Researcher: The target is an SRPBCC domain-containing protein from Actinomycetota, and the binder is a nanobody.

Target sequence: MPVDTIKDTDALTLTVVTELDAPPERVWRLWSEGEQLSRWWGPPEWPATFPAHDLTPGAESRYYMTGPDGTRAHGWWRVLAVDPPRTIEIQDGFSDADGNPDDAMPAAVMRTELTPVDGGTRMTITTRFPDAEAMAQVIAMGMEEGMREAVGQIPALLAEG

Starting nanobody: EVQLVESGGGVVQPGRSLRLSCAASGFIFSRSNMHWVRQAPGKGLEWIGNINKDGDTVYNPSLKSLVTISRDDSTNTLYLQMNSLRAEDTAIYYCARGVPIAFGGGFVYWGKGTLVTVSS

Co-folded model of the target and the binder:
């Protein structure tokens, strides 16, 4: 299942698109259940952990990704809007080594759309950056590659049932 | 143990050029995305740019014409060339190891920085 990425430097967006062989309600659980979200959110060499996860507008999640040497990279979500099982809008950002949101680092708004297609779901994740410098920085830090690798783990998870 | 040690800072006159170095150890440098970041007095962090494992560079658009990032994988060294320095380039300059993470990135490894002062 190919994962396509589209960068738009005029709109300040990175869009990730994939088609998944599962109905939208099943794909929704990959986002709504913290144990499932933890299994794909981080790239394979940096698996994610969401110690607590609540996909309710206004809720915050703190997560971390653990590298091969045990080092943790911390991030945070703030849920902006949810329309199950179709759309999720979150703010995603960086945290410091203690897990606190780092207001000096850029944050972006991510909107996920799950569109029913014949026999499955098209998942579209659109990230909008606040300015061109934020987009250039986050892309250079590896976001496009990381998102491709993370989303690429989903078909195997869906195949398990 | 990951270590990043910046050097080459100092006092320099406006209009001059300066080359900073970052010596890396404790990880596979040749497979890592490396970054330069700076912090001017009283300001937040400003990302300068990066160089990936293949030698491709991306720069902060506001600094693109003033800086060049390069790497030497044989000596595990990252470089920042800065040209036509101005007083506003006075800052502590850090190198950092980038970590590919899915929906946000992070600098998890930093140097201690090297101070550049541009003064007439």
């Amino acid at each position: 299942m190919p994962v396509d990425t589209i960068k738009d430097t005029d709109a300040l967006t990175l869009t990730v698109v994939t088609e998944l062989d599962a109905p939208p309600e099943r794909v929704w659980r990959l986002w709504s259940e913290g144990e499932q979200l933890s299994r794909w959110w981080g790239p394979p060499e940096w698996p994610a952990t969401f110690p607590a996860h609540d996909l309710t507008p206004g809720a915050e999640s703190r997560y971390y990704m653990t590298g091969p040497d045990g080092t943790r990279a911390h991030g945070w979500w703030r849920v902006l809007a949810v329309d199950p099982p179709r759309t999720i809008e979150i703010q995603d950002g960086f945290s410091d080594a203690d897990g606190n949101p780092d207001d000096a680092m850029p944050a972006a708004v991510m909107r996920t759309e799950l569109t029913p297609v014949d026999g499955g779901t098209r998942m579209t994740i659109t990230t909008r950056f606040p300015d061109a410098e934020a987009m250039a920085q986050v892309i250079a830090m590896g976001m496009e590659e990381g998102m491709r690798e993370a989303v690429g783990q989903i078909p195997a998870l869906l195949a398990e049932g | 143990e990951v270590q990043l040690v910046e050097s080459g800072g100092g006092v320099v006159q406006p209009g001059r050029s300066l080359r900073l170095s970052c010596a890396a150890s404790g990880f596979i440098f040749s497979r890592s995305n490396m970054h330069w970041v700076r912090q001017a007095p009283g300001k937040g962090l400003e990302w300068i740019g990066n160089i990936n494992k293949d030698g491709d560079t991306v720069y902060n658009p506001s600094l693109k014409s003033l800086v060049t990032i390069s790497r030497d994988d044989s000596t595990n060294t990252l470089y920042l060339q800065m040209n036509s320095l101005r007083a506003e380039d006075t800052a502590i300059y850090y190198c950092a190891r980038g970590v590919p993470i899915a929906f946000g990135g992070g600098f998890v490894y930093w140097g201690k920085g090297t101070l550049v002062t541009v003064s007439s």

How does the starting design sit?

Modeller: Its CDR3 loop lies against target residues including Trp41, Trp46, Met65 and Met147. CDR1, CDR2 and part of the framework meet the target helix carrying Glu133, Ala136, Ala140 and Met141. Every structure here is a prediction, and every outcome is computed rather than measured. Numbering runs sequentially along each chain, without an antibody scheme. Each mutant is compared with the reference, the best design so far.

Researcher: In CDR3, Val99 rests against the target's Trp46. What does Val99→Asn do?

Modeller: It ranks worse, so valine stays. No reliable pose emerges, leaving the new contacts unknown. A polar amide may be a poorer partner for the tryptophan ring.

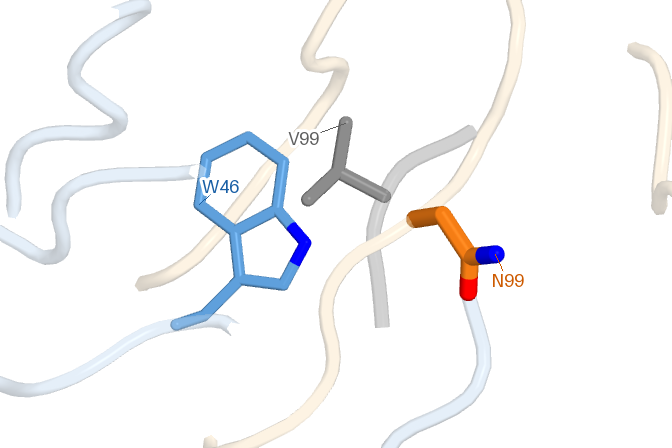
Val99→Asn beside target Trp46, with the old side chain gray, the new one orange and target residues blue. These views use one predicted model apiece and draw its polar contacts as dashes; a bond that most other predictions lack is treated as absent in the text.

Researcher: Binder Ile101 touches target Met65, and binder Gly105 grazes target Phe94. What about Ile101→Val with Gly105→Ala?

Modeller: The ranking is about level, and neither is kept. Val101 still reaches Met65, while Ala105 meets target Met65 and Ala73. Hydrogen bonds also appear to target Thr71 and Asp92, but the added contacts bring no clear advantage.

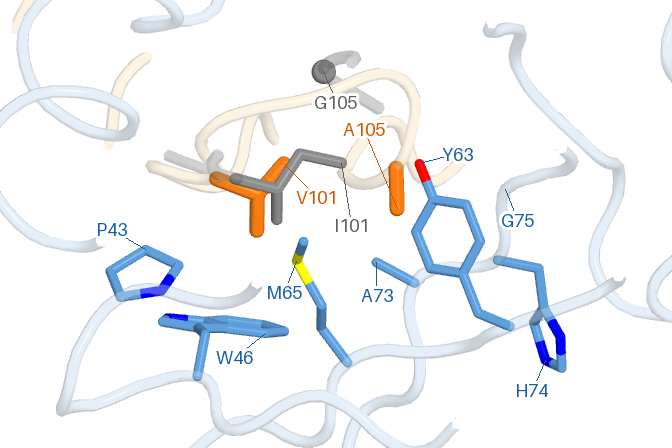
Ile101→Val and Gly105→Ala among target residues including Trp46, Met65 and Ala73.

Researcher: And Ile101→Pro, at that same contact with Met65?

Modeller: That is expected to hurt, and isoleucine remains. The mutant cannot be placed with confidence. Proline restricts the backbone and removes its amide hydrogen, which may disturb the loop here.

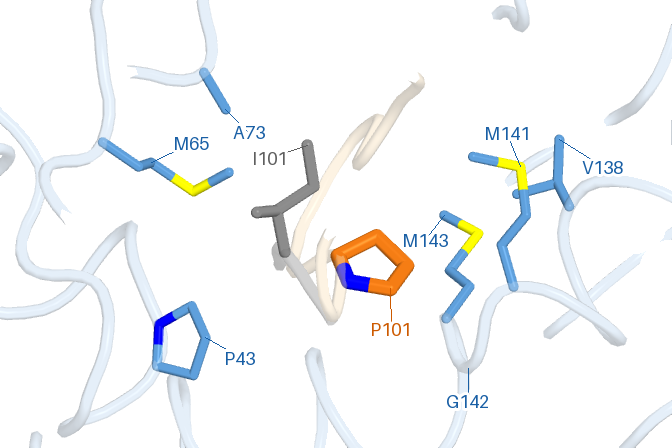
Ile101→Pro with target residues including Pro43, Met65 and Met143.

Researcher: Binder Ala102 only brushes target Trp41, Pro43 and the helix around Met147, while binder Tyr109 touches and hydrogen-bonds to target Thr71. How do Ala102→Pro and Tyr109→Leu fare?

Modeller: The modelled interface improves, and both enter the reference. Pro102 nestles against target Trp41, Pro43, Met65, Gly146 and Met147, and its neighbour Ile101 gains target Pro43 and Trp46. Leu109 has no consistent partner. The proline ring plausibly fills space that alanine left open, though the two replacements cannot be credited separately.

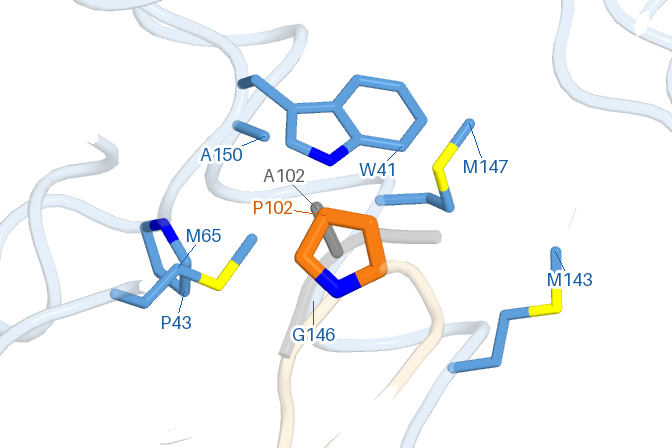
Ala102→Pro with target residues including Trp41, Pro43, Met65 and Met147.

Researcher: Back at the contact with target Trp46, what happens with Val99→Tyr?

Modeller: It is predicted to destabilize the complex and is dropped. Tyrosine keeps Trp46 and adds packing and a hydrogen bond with target Thr71, so the contacts don't explain the result. Its ring may be too bulky for this position.

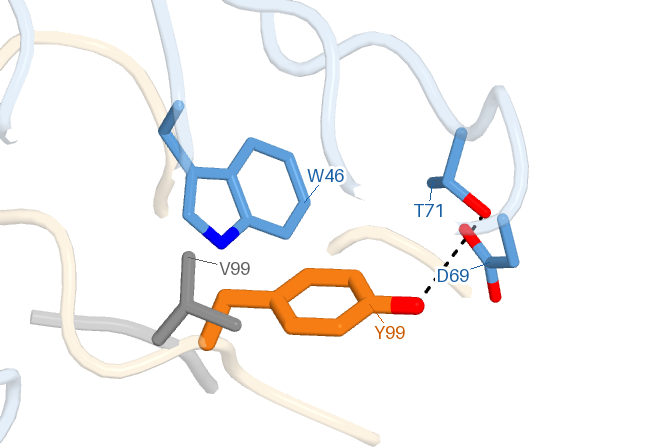
Val99→Tyr with target Trp46, Asp69 and Thr71.

Researcher: In CDR2, Val58 touches Ala140 on the target helix. What does Val58→Ile give?

Modeller: A better-ranked mutant, which becomes the reference. Ile58 spans target Ala136, Ile139 and Ala140, suggesting that the extra carbon covers more of this nonpolar helix face. Binder Asn33 gains a hydrogen bond to the Ala140 backbone, although binder Ile101 loses target Pro43 and Trp46.

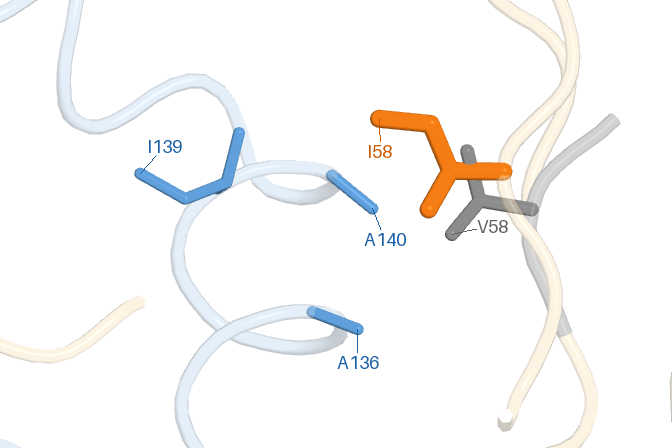
Val58→Ile with target Ala136, Ile139 and Ala140.

Researcher: Phe107 in CDR3 lies against target Met105 and Met141. What about Phe107→Asp?

Modeller: The modelled interface deteriorates, so phenylalanine stays. Asp107 leaves both methionines and sits against target Asp96. Trading hydrophobic packing for a neighbour of like charge is the likely cost.

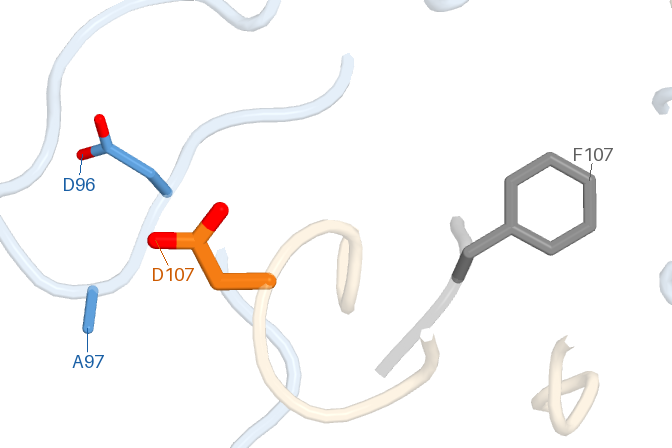
Phe107→Asp with target Asp96 and Ala97, the old binder overlaid on the new pose.

Researcher: Binder Arg97 forms a salt bridge with target Asp69, and binder Ile101 contacts target Met65. How does Arg97→His with Ile101→Thr compare?

Modeller: It ranks much the same, and the reference stands. His97 makes no lasting contact, while Thr101 touches target Pro43 and Met65. Either the salt bridge contributes little or the replacements offset each other.

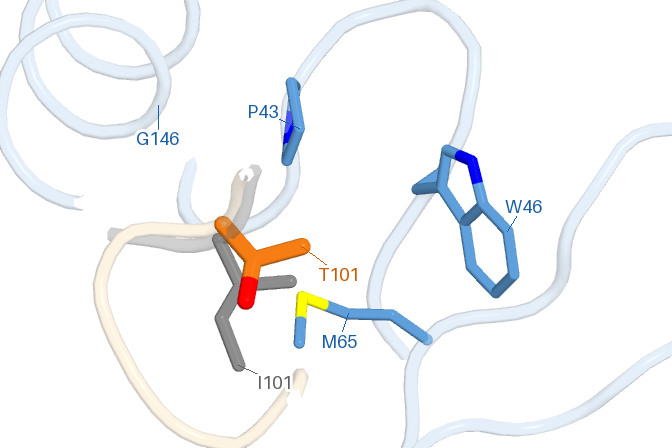
Ile101→Thr with target Pro43, Trp46, Met65 and Gly146.

Researcher: Take Val99→Ile with Gly105→Asn, where valine meets target Trp46 and glycine skims target Phe94.

Modeller: The pair is expected to make little difference and is not retained. Ile99 preserves the Trp46 contact. Asn105 leans on Phe94, and its backbone hydrogen-bonds to that of target His74. Elsewhere CDR3 gains target Ala108 but gives up contacts with target Pro43 and Met147, so gains and losses may balance.

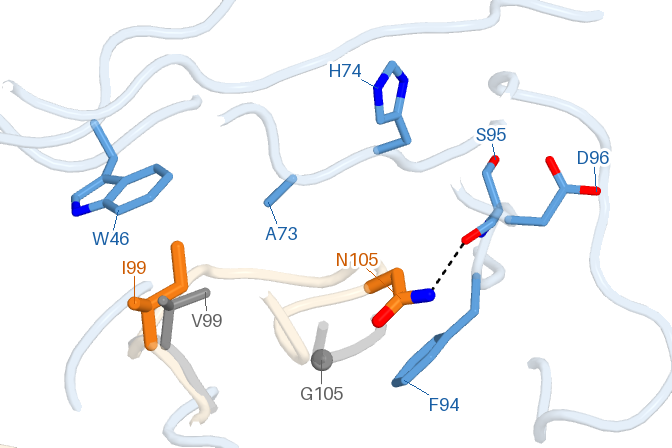
Gly105→Asn and Val99→Ile near target Trp46, His74 and Phe94, the old binder overlaid on the new pose.

Researcher: Binder Phe103 sits among target residues including Trp41, Met110, Ile125 and Met143, its backbone hydrogen-bonded to target Tyr63. Binder Val108 touches target Thr71 and Ala73. What of Phe103→Asn with Val108→Tyr?

Modeller: That mutant ranks worse and is set aside. Asn103 hydrogen-bonds to Tyr63 but loses the ring's packing. Tyr108 meets target Trp46, Asp69 and Thr71, with a hydrogen bond to Asp69. Emptying a largely hydrophobic pocket is a plausible cause, but the tyrosine could contribute too.

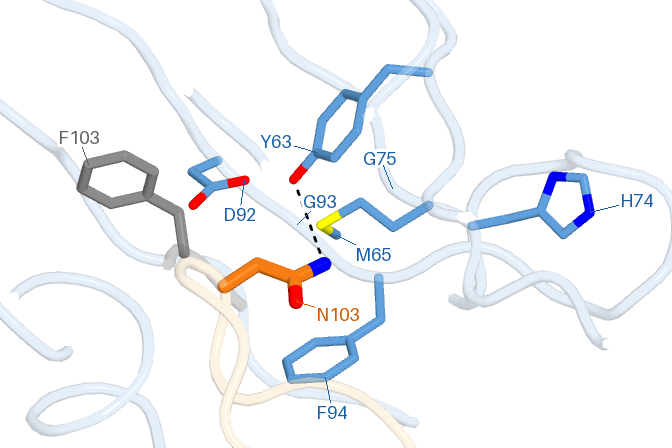
Phe103→Asn with target residues including Tyr63, Asp92 and Phe94.

Researcher: What does Gly105→Glu do to the glancing contact with target Phe94?

Modeller: It is predicted to destabilize the complex severely, so glycine stays. Glu105 presses against target Phe94 and Met141, while binder Asn33 and His35 lose their contacts with target Ala140. Since alanine and asparagine are tolerated in paired mutants, the trouble is probably a longer, charged side chain among nonpolar neighbours.

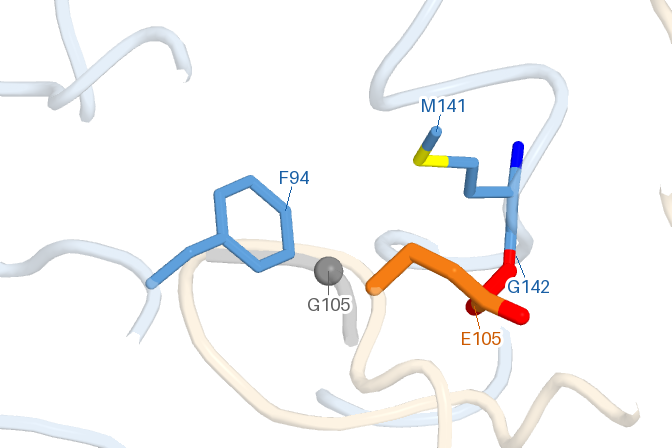
Gly105→Glu with target Phe94, Met141 and Gly142.

Researcher: Asn33 in CDR1 hydrogen-bonds to the backbone of target Ala140. How does Asn33→Leu fare?

Modeller: It is expected to hurt and is not adopted. Leu33 merely grazes target Met141, and binder His35 and Ile58 lose some of their helix contacts. Leucine is similar in size but its side chain cannot hydrogen-bond, which may loosen the fit.

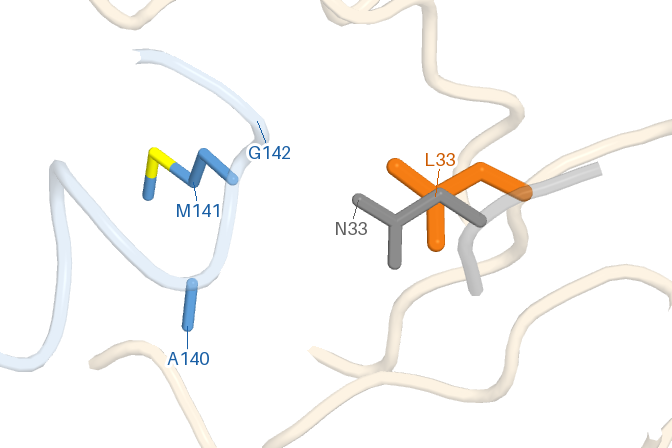
Asn33→Leu with target Ala140, Met141 and Gly142.

Researcher: Asn50 in CDR2 touches target Ala140 and also hydrogen-bonds to its backbone, while binder Pro100 rests on target Gly142. What about Asn50→Tyr with Pro100→Asn?

Modeller: The modelled interface deteriorates sharply, and neither is kept. Tyr50 retains both kinds of contact, while Asn100 only brushes the target. Binder Asn33 loses its hydrogen bond, and binder Ile58 loses target Ala136. Crowding at the helix or a floppier CDR3 could be responsible.

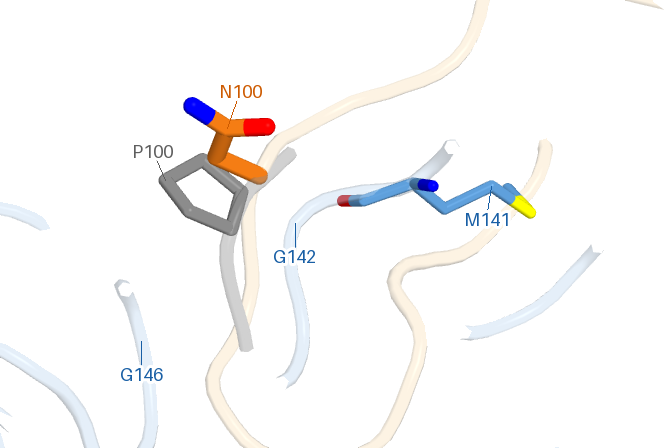
Pro100→Asn with target Met141, Gly142 and Gly146.

Researcher: And Asn50→Tyr alone, at that Ala140 contact?

Modeller: It ranks far worse than the reference and is discarded. Tyrosine is therefore enough for a large drop, leaving the effect of Pro100→Asn unresolved. Here Tyr50 touches Ala140 without the hydrogen bond, and binder Asn33, His35 and Ile58 each lose a helix contact. Both mutants suffer, with or without that bond, so the ring's bulk is the likelier problem.

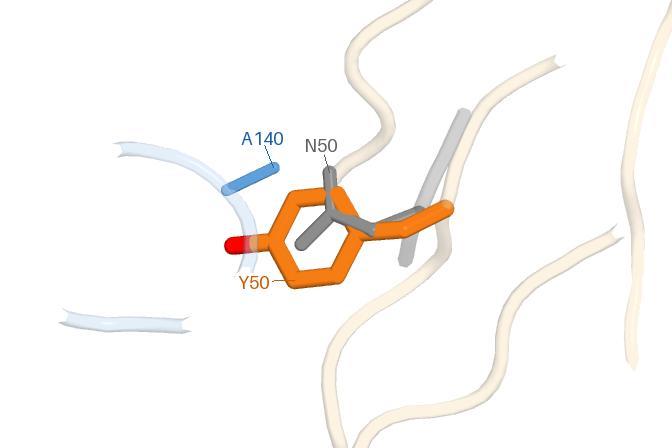
Asn50→Tyr with target Ala140.

Researcher: His35 in CDR1 lies against target Ala140 and Met141. What does His35→Met do?

Modeller: It is expected to hurt badly, so histidine remains. Met35 keeps only Met141, and binder Asn33 and Trp47 also lose Ala140. The rigid histidine ring may organize this patch in a way a flexible chain cannot.

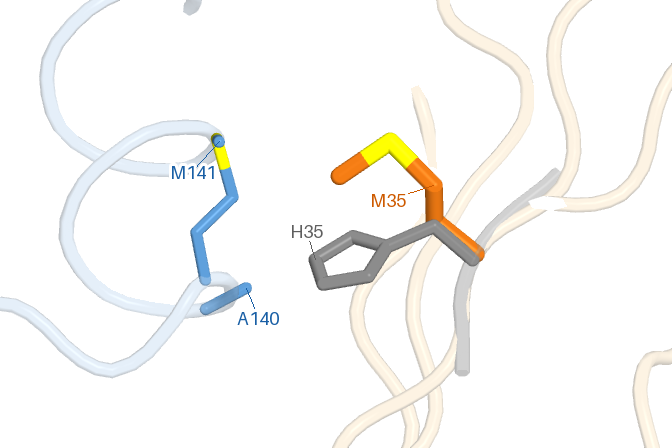
His35→Met with target Ala140 and Met141.

Researcher: Binder Ile58 covers target Ala136, Ile139 and Ala140. How about Ile58→Trp?

Modeller: The mutant ranks worse, and isoleucine stays. Trp58 keeps Ile139 and Ala140 but misses Ala136, while binder Asn33 and His35 lose Ala140. Taken with valine and isoleucine, this suggests that a medium-sized aliphatic chain fits the helix better than a broad ring.

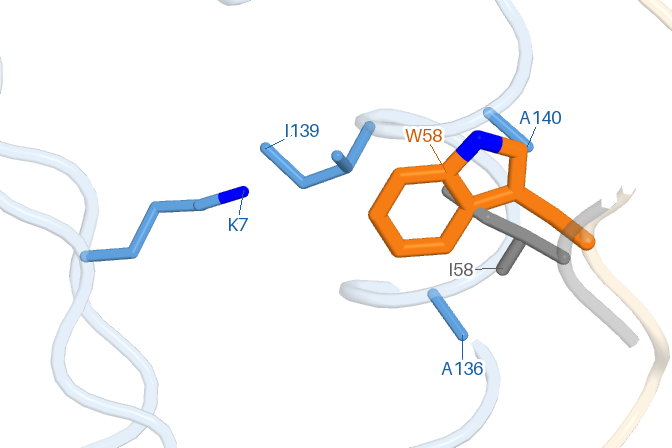
Ile58→Trp with target Lys7, Ala136, Ile139 and Ala140.

Researcher: In the reference, binder Ile101 contacts just target Met65. What happens with Ile101→Leu?

Modeller: It is predicted to stabilize the complex and is carried forward. Leu101 reaches target Pro43 and Trp46 as well as Met65. Binder Phe103 shifts from target Trp41 toward Gly93 and Phe94, and the salt bridge from binder Arg97 disappears. Leucine is as large as isoleucine but branches farther from the backbone, so shape probably makes the difference.

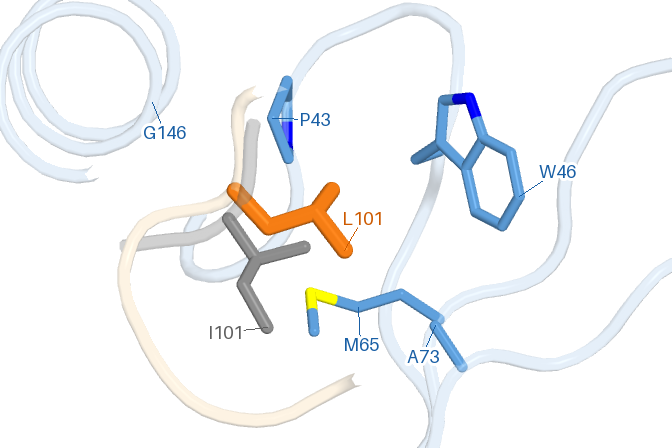
Ile101→Leu with target residues including Pro43, Trp46 and Met65.

Researcher: Binder Phe103 now touches target residues including Phe94, Ala108, Val138 and Met143, and binder Asn50 still hydrogen-bonds to target Ala140. What about Asn50→Met with Phe103→Asn?

Modeller: It ranks far worse, leaving the reference unchanged. Met50 touches Ala140 without a hydrogen bond, and binder Asn33 and His35 lose that residue. Asn103 has only a hydrogen bond to target Tyr63. Both the helix patch and the pocket seem disrupted, though their shares cannot be separated.

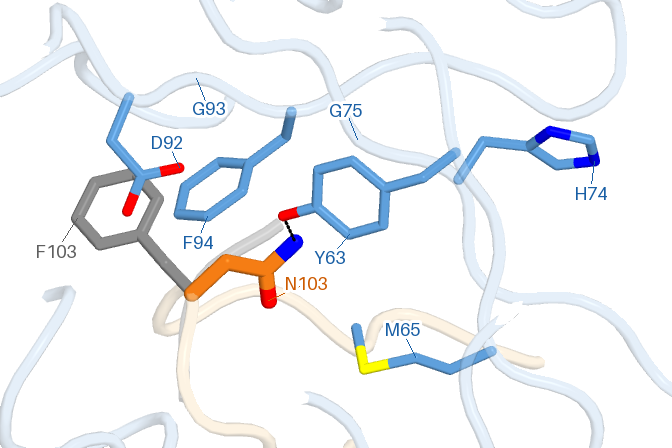
Phe103→Asn with target residues including Tyr63, Gly93 and Phe94.

Researcher: Which design is best overall?

Modeller: The one carrying Val58→Ile, Ile101→Leu, Ala102→Pro and Tyr109→Leu. It ranks far better than the start, with moderate confidence in its predicted interface.

Final nanobody: EVQLVESGGGVVQPGRSLRLSCAASGFIFSRSNMHWVRQAPGKGLEWIGNINKDGDTIYNPSLKSLVTISRDDSTNTLYLQMNSLRAEDTAIYYCARGVPLPFGGGFVLWGKGTLVTVSS

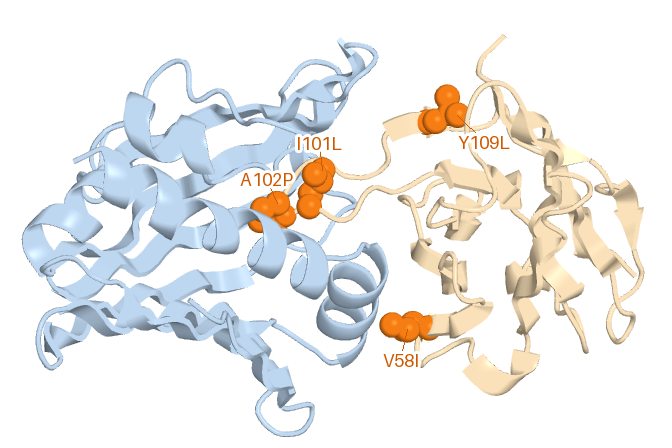
The final complex, with the target pale blue, the binder pale orange and side chains that differ from the start as orange spheres.

Researcher: So what does this target want from a binder?

Modeller: The predictions favor a close fit in two regions. Around target Ala140, they favor compact hydrogen-bond donors at binder positions 33 and 50, histidine at 35 and a medium-sized aliphatic side chain at 58, with framework Trp47, Asn60 and Pro61 lying along the same helix.

In CDR3, they favor shaped hydrophobic packing: valine or perhaps isoleucine at 99, leucine at 101, and phenylalanine at 107 against the target's methionines. Proline at 102 and a pocket-filling phenylalanine at 103 also appear favorable, though that evidence comes from paired replacements.

They disfavor negative charge at 105 or 107, large rings at 50, 58 or 99, asparagine at 99, proline at 101, and nonpolar substitutes for the binder's Asn33 or His35. Above all, they favor leaving the contacts around target Ala140 intact, since every mutant that ranks far worse loses some of them.